The target is ScpB, a subunit of the SMC-Scp complex, from Desulfurobacteriaceae: MSSVKRAVEAAVFLSQEPVSEKVLSERLGFDIEEVKKSLEELLKEYSGRGIVLKKVAGGYRFFTAPDLSDTLRSFVEDRPVKLSRHLLEVLAIIAYHQPITKKDIARIRGQNPDGAIKSLLEKGLIEVAGRANTPGRPKLYRTTDAFLYHFGLNSIKELPEISLEEDLNEQS

The starting design is a 65-residue minibinder: MKIMSKEKAEKKKKKLEKELDKLKEEYEEIMRSPFNPDSYEILQQLEKKMFILEGAIFLIRIMMQ

Predicted starting complex, target first:
């Protein structure tokens, strides 16, 4: 394998975006015809492997072979949405109705929120915001700045509007 | 107490479901496409956006009961 071809191969591997023949020639300092020849050879050499070279968007990039997508699925970590469903529902109730008591969270969801509240407190996504002025002085919960940071929000107002949700808990 | 119309709630739910479906398609496409180490960051951002939409859809569904 020529030194030009080895350098072109490495440069394409190193690039996170498709890289053109012109960019390879200019940045590596090689003659464009040698770069083109190297790419043609690399396309052929990788055509049956687990990693393939493709020309896309006017440039060249390595990909895993398309026929391996299902095989490789288990290798790429998949986050279990179902394990987060309980936490998501409680977190959404708090985010939209804060400050809110455990009793009101349970009323809205129809299930005991104790485990989810404990987990959300441990993760730092919610906090105790005070106590209600009702008998028993139950704790009030709210989201934290860590919640905003975690979900890429600048403020709670960036949540999708579900208008009139305040009717559920903040009146009467 | 304000009462949201079922009609308005359904329209909002459908809009959010459309957005969620688009994100799910993008997520699945990345999961089935050739591996790229940068994909982990993209998948993480998609998961965050999908969680927010799922939460909103959940609450609208409860409001419509």
């Amino acid at each position: 394998m020529s030194s030009v071809k080895r350098a072109v191969e490495a440069a394409v591997f190193l690039s996170q975006e498709p890289v053109s023949e012109k960019v390879l020639s200019e940045r590596l300092g090689f003659d464009i015809e040698e770069v083109k020849k190297s790419l043609e050879e690399l396309l052929k050499e990788y055509s049956g492997r687990g990693i393939v070279l493709k020309k896309v968007a006017g440039g060249y990039r390595f990909f895993t072979a398309p026929d391996l997508s299902d095989t490789l699925r288990s290798f790429v970590e998949d986050r279990p949405v179902k394990l987060s469903r309980h936490l998501l529902e409680v977190l959404a109730i708090i985010a939209y109705h804060q400050p809110i008591t455990k009793k009101d969270i349970a009323r809205i969801r129809g299930q005991n929120p104790d485990g989810a509240i404990k987990s959300l407190l441990e993760k730092g996504l919610i906090e105790v915001a005070g106590r209600a002025n009702t008998p028993g002085r139950p704790k009030l919960y709210r989201t934290t700045d860590a919640f905003l940071y975690h979900f890429g929000l600048n403020s709670i107002k960036e949540l999708p509007e579900i208008s009139l949700e305040e009717d559920l808990n903040e009146q009467s | 107490m304000k009462i949201m119309s079922k009609e308005k709630a359904e329209k909002k739910k459908k809009k959010l479901e459309k957005e969620l479906d688009k994100l799910k398609e993008e997520y699945e496409e990345i999961m089935r496409s050739p591996f790229n180490p940068d994909s982990y960051e993209i998948l993480q951002q998609l998961e965050k956006k999908m969680f927010i939409l799922e939460g909103a859809i959940f609450l609208i569904r409860i409001m419509m009961q």

The binder's second helix lies against a largely nonpolar surface formed by target L88, A92, I93, Y96 and F151. Its first helix meets the target loop around P160 to L164, and the loop between its helices reaches target F63. Every structure here is computed, and every gain, loss or tie is an estimate rather than a measurement. Changes are always to the binder, and the baseline is the best design so far.

## Round 1

L16K+K48R ranks worse than the starting design. In the baseline, L16 on the first helix rests on target P160, while K48 on the second lies against target H150 and F151 and hydrogen-bonds to the H150 backbone. The variant has no reliable pose. A charge in place of leucine or a bulkier head on residue 48 could be responsible.

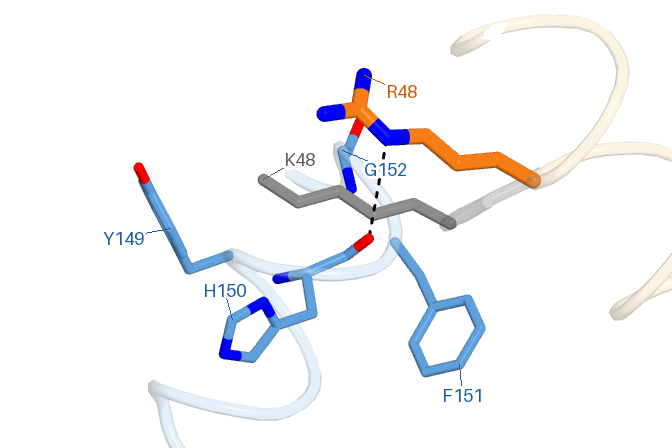
K48R near target H150 and F151, with the old side chain in gray, the new one in orange and target residues in blue. Throughout, dashed lines are the polar contacts of just the one model drawn; the description keeps to bonds found in a majority of the models.

## Round 2

K8I+N36A+L59V ranks far better and becomes the baseline. On the first helix, I8 touches target D167, where lysine had no steady partner. In the loop, A36 settles against target R61 and F63, having only grazed R61 and Q16 as asparagine. On the second helix, V59 keeps target A92, Y96 and I162 but gives up I93.

Binder F35 also gains a backbone-to-backbone hydrogen bond with target T64, and binder M31 and P34 reach target E77 and P66. Closer seating of the loop may explain the gain, though no single change can take the credit.

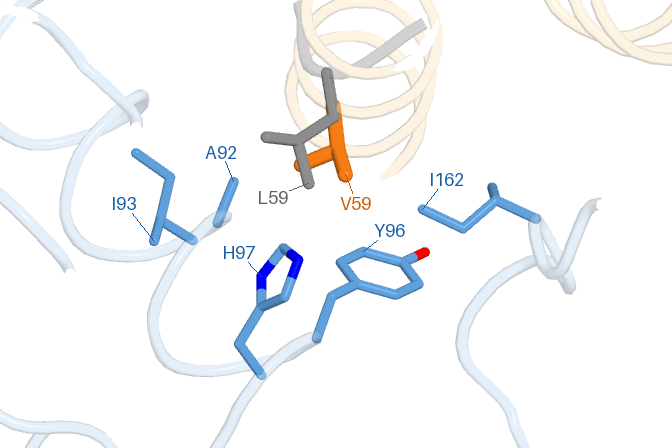
L59V among target A92, I93, Y96 and I162.

## Round 3

With P34G+I52T, predicted affinity is much lower. Loop residue P34 rests on target F63 and P66, which glycine merely brushes. On the second helix, I52 touches target F151, L159 and P160, and threonine keeps only F151. Binder E28 loses its salt bridge to target R73, although binder Y27 and M31 find new hydrogen bonds. Both changes remove nonpolar surface, and glycine probably loosens the loop too.

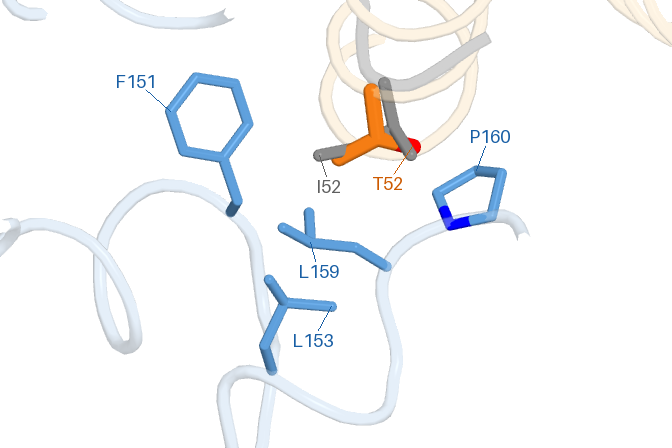
I52T beside target F151, L159 and P160.

## Round 4

G55L is predicted to weaken binding. G55, on the second helix, makes only faint contact with target L88 and A92. Leucine presses against both and reaches F147, but binder L16 leaves target P160, and binder K48 loses its hydrogen bond to target H150. The added bulk seems to shift the binder at the expense of contacts elsewhere.

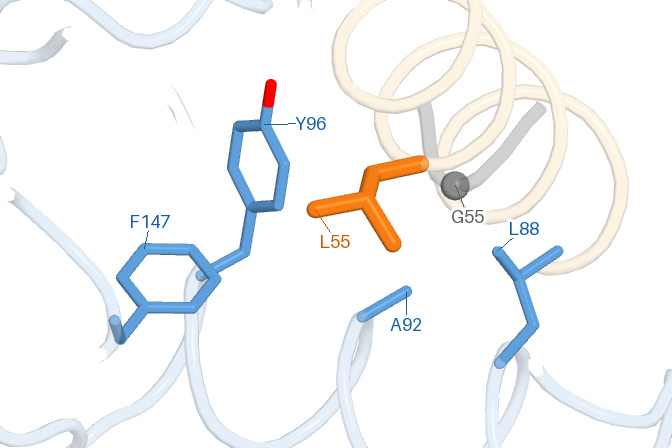
G55L facing target L88, A92 and F147.

## Round 5

P34V+F58K ranks far worse. The changes remove the proline lying on target F63 and P66 and the second-helix ring lying on target E89 and I93. Lysine could in principle pair with E89, but no dependable pose emerges. Lost loop rigidity and lost nonpolar packing are both plausible causes.

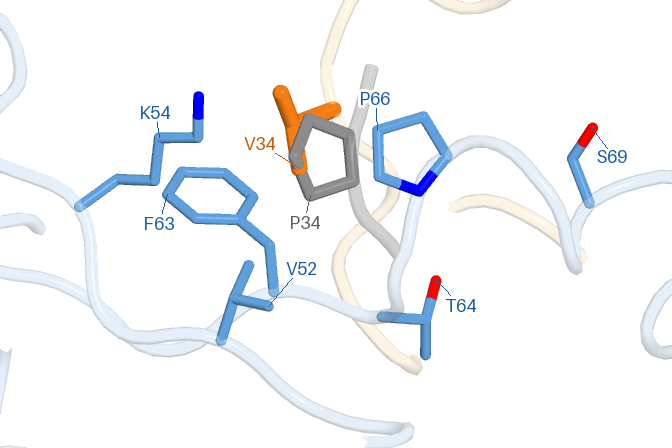
P34V near target F63, T64 and P66.

## Round 6

A9M+E47Q+I52K is predicted to impair binding severely, and its placement is uncertain. A9, on the first helix, has no steady target contact. E47, on the second, forms a salt bridge with target R79 that neutral glutamine cannot reproduce. Lysine at 52 brings a charge toward target F151, L159 and P160, which is probably costly, though its share is not isolated.

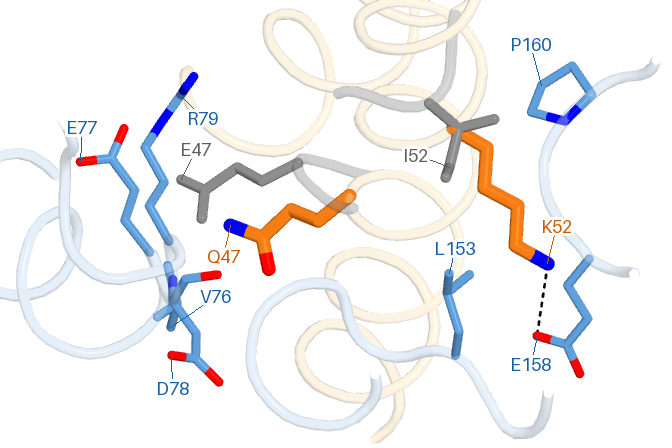
I52K and E47Q, with target R79, L153 and P160.

## Round 7

Predicted affinity is far lower for A36M+P37D+E47D, which yields no trustworthy pose. Methionine may crowd the place where A36 meets target R61 and F63. Aspartate at 37 puts a charge where proline skims target F13 and F62. At 47 it keeps the charge but may be too short to reach target R79.

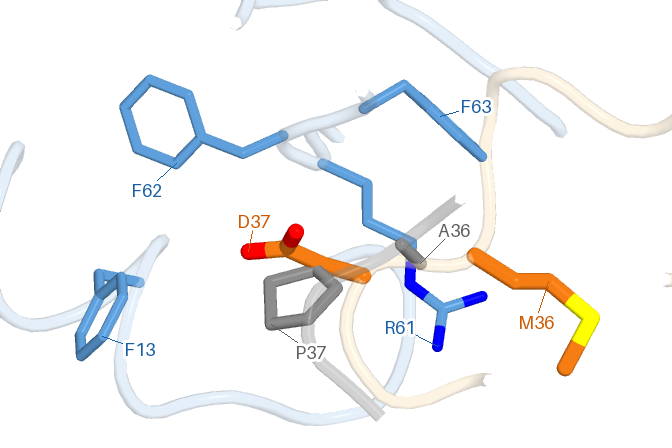
P37D and A36M laid onto the baseline's pose, near target F13, R61, F62 and F63.

## Round 8

I52T alone ranks worse. Threonine retains target F151 and L159 but loses P160, and binder K48 drops its hydrogen bond to target H150. A smaller, more polar side chain apparently fills this greasy patch less well. The decline is milder than in round 3, suggesting that P34G added a cost there.

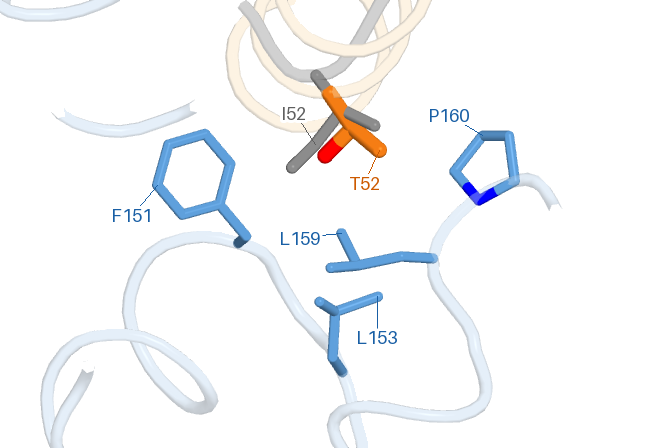
I52T among target F151, L153, L159 and P160.

## Round 9

P37W+D38L+V59W is predicted to diminish binding sharply. D38, at the start of the second helix, has a salt bridge with target R61 that leucine cannot make. One tryptophan replaces the lightly engaged P37, and the other must fit where valine meets target A92, Y96 and I162. With no credible pose, crowding and the missing charge remain possible explanations.

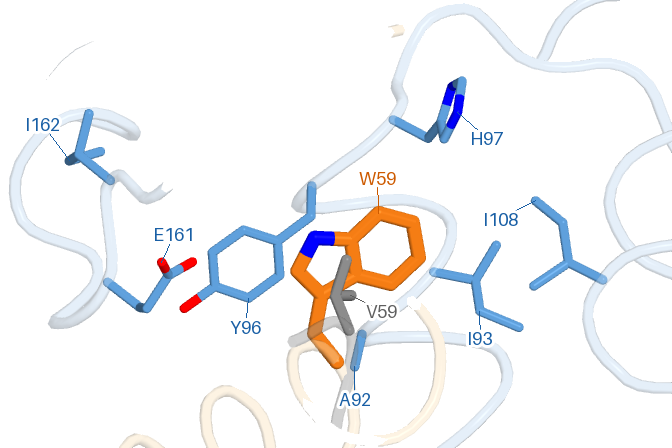
V59W near target A92, Y96 and I162.

## Round 10

F35Y+F51M+I52T ranks worse. Y35 preserves the loop's contacts with target T64, L72 and V76 and adds a hydrogen bond to the target S69 backbone. On the second helix, M51 keeps target F151 and adds L88. T52, however, holds only target P160, and binder K48 again loses its hydrogen bond. Since I52T is unfavorable alone, this result says little about the other two changes.

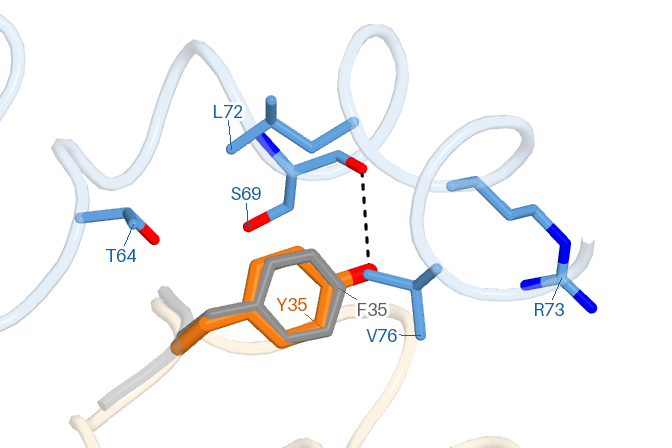
F35Y beside target T64, S69, L72 and V76.

## Round 11

For P34F+F58I, predicted affinity is lower. F34 keeps target F63 and P66 and adds K54, while I58 keeps target E89 and trades I93 for L88. Binder M31 loses target E77, and the hydrogen bond from binder K48 disappears. Nonpolar character alone seems insufficient, and shape probably matters at one or both positions.

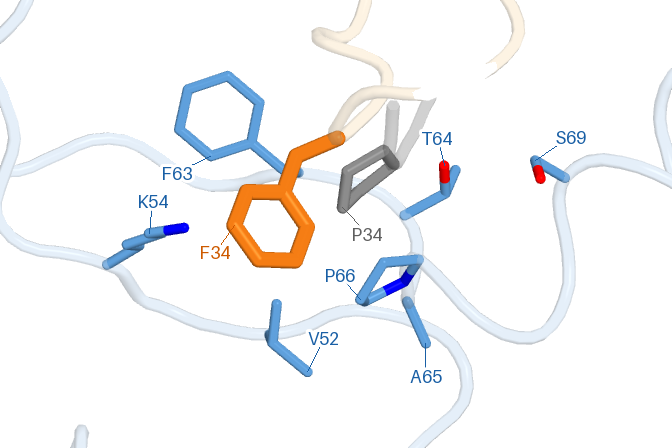
P34F near target K54, F63 and P66.

## Round 12

I8V+S33T+Y40F ranks about the same, so the baseline stays. V8 loses target D167, and loop residue 33 still just grazes target S69. On the second helix, F40 keeps target V76 and exchanges R79 for F75. These conservative changes may each matter little, or their effects may cancel.

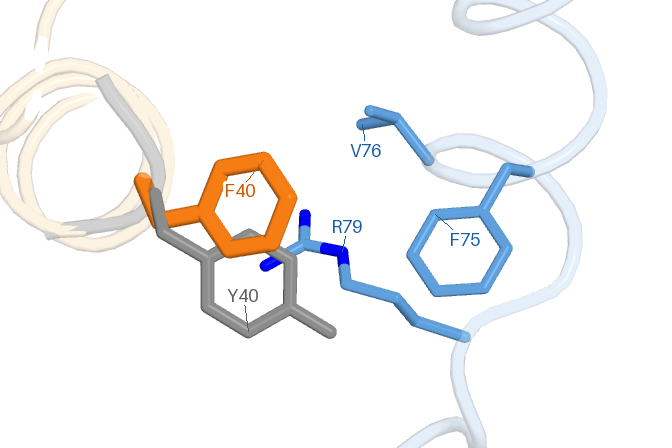
Y40F beside target F75, V76 and R79.

## Round 13

A9F+A36E+I52W ranks far worse, with no well-defined pose. Position 9 has no steady contact to lose. Glutamate at 36 might pair with target R61, but needs more room than alanine beside target F63. Tryptophan at 52 is nonpolar, yet may overfill the space by target F151, L159 and P160.

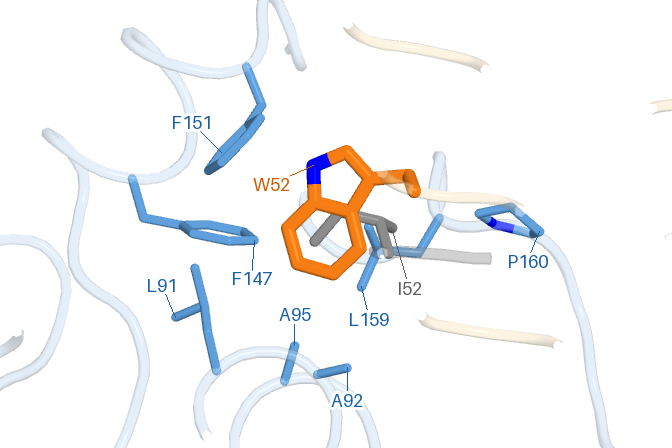
I52W near target F151, L159 and P160.

## Round 14

L43Y+E54I is predicted to weaken binding greatly. Both positions lie on the second helix, where L43 lightly touches target V76 and R79, and E54 forms a salt bridge with target R85. Isoleucine cannot supply that charge, and tyrosine adds bulk. The variant's pose is too uncertain to show which matters more.

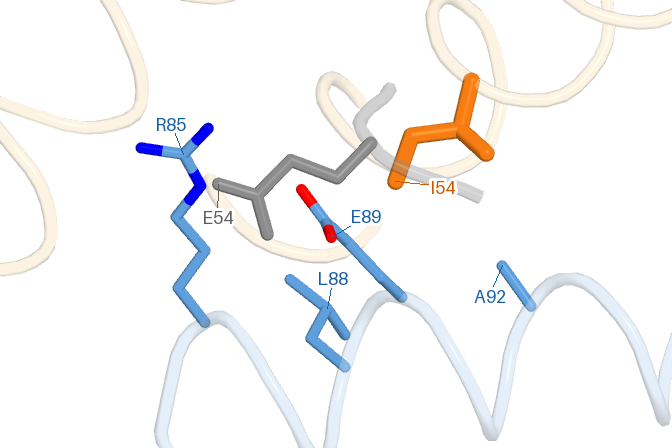
E54I near target R85, L88 and E89.

## Round 15

M4R+S33E is predicted to improve binding, and both changes are carried forward. Neither M4 nor R4, on the first helix, has a steady target contact in this comparison, and E33 loses serine's faint touch on target S69. Binder K12, however, gains a salt bridge with target E161 and contact with I162. Arginine may suit the acidic target stretch nearby, but direct contacts do not explain the gain.

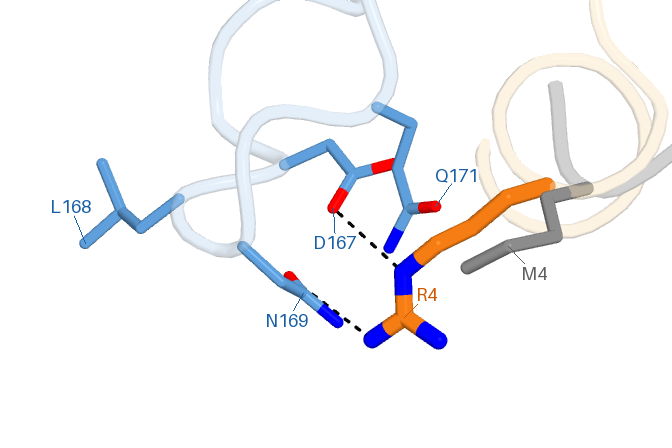
M4R near target D167, L168 and N169.

## Round 16

S5Q ranks better and joins the baseline. Serine on the first helix scarcely reaches target L164, whereas glutamine lies against it. The longer side chain probably offers its methylene groups to the leucine while leaving its amide exposed. The gain comes despite binder I62 losing target I93.

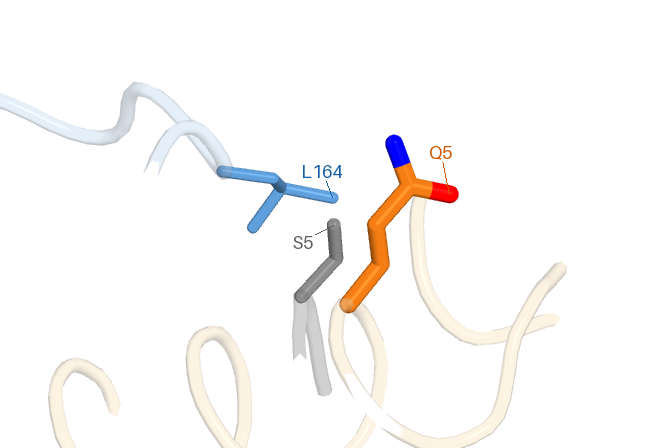
S5Q beside target L164.

## Round 17

P37N+F51M is predicted to boost binding and gives the new baseline. Where proline only brushed target F62, N37 hydrogen-bonds to target R61 and to the backbone of target F13 and S15. M51 keeps the contacts that F51 has by now with target L83, L88 and F151, and adds V81 and K82. Binder E47 also reaches target K82, and binder I52 trades target L159 for L153.

An amide able to donate and accept hydrogen bonds suits the exposed backbone, and flexible methionine may follow the surface better than a ring. Their separate contributions are unknown.

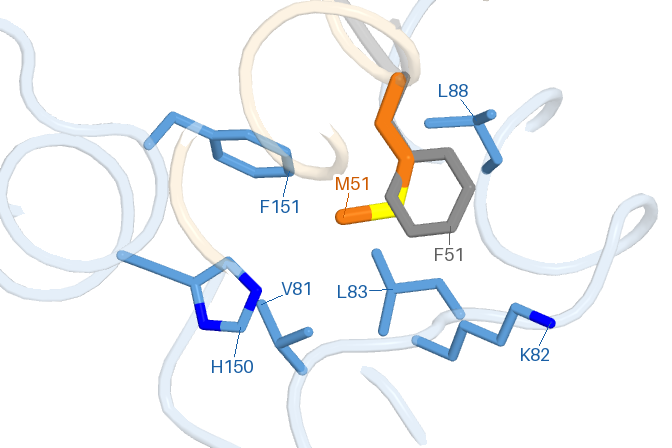
F51M among target V81, K82, L83, L88 and F151.

## Round 18

On this baseline, G55L is predicted to impair binding. Leucine turns glycine's slight contact with target L88 and A92 into packing against both, plus F147 and F151. Meanwhile binder M51 loses target L83 and L88, and binder E47 loses target K82. As in round 4, filling this space appears to displace useful contacts.

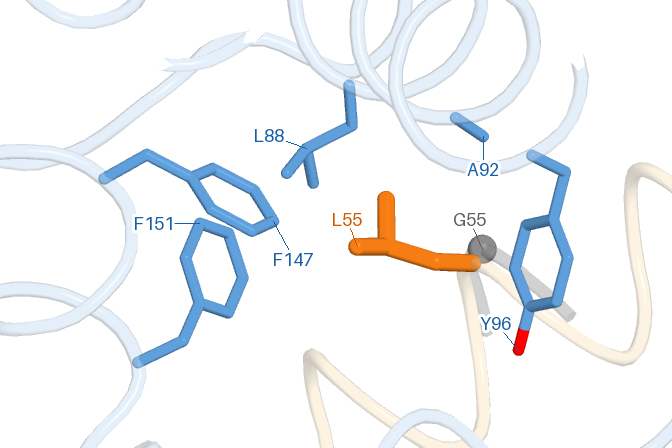
G55L facing target L88, A92, F147 and F151.

## The resulting design

The best design comes from round 17 and carries M4R+Q5's parent change S5Q, together with K8I+S33E+N36A+P37N+F51M+L59V: MKIRQKEIAEKKKKKLEKELDKLKEEYEEIMREPFANDSYEILQQLEKKMMILEGAIFVIRIMMQ

It ranks far better than the start, and its interface is predicted with confidence. In this model, binder R4 forms a salt bridge with target E166.

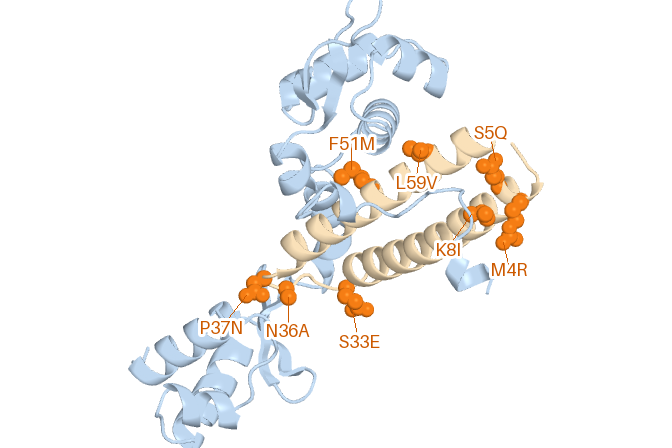
The whole final complex, with the target in pale blue, the binder in pale orange and side chains that differ from the start as orange spheres.

## What the target asks of a binder

Along the binder's second helix, the predictions favor nonpolar side chains of fitted size: M51, I52, F58 and V59, covering target L88, A92, I93, Y96, F151 and P160. Single changes support isoleucine over threonine at 52 and glycine over leucine at 55.

In the binder's loop, they favor P34 and a small A36 against target F63, an aromatic residue at 35 whose backbone pairs with target T64, and a hydrogen-bonding N37. On the first helix, Q5 is favored for reaching target L164, while binder R4 and K12 complement target E166 and E161.

The favored designs also keep binder E28, D38, E47 and E54, each modelled at some stage in a salt bridge with a target arginine, and binder K48 bonded to the target H150 backbone. Most of this evidence comes from grouped changes. On balance, the predictions argue against removing those charges, putting charge on the nonpolar face, replacing P34, or forcing large side chains into positions 36, 52, 55 and 59.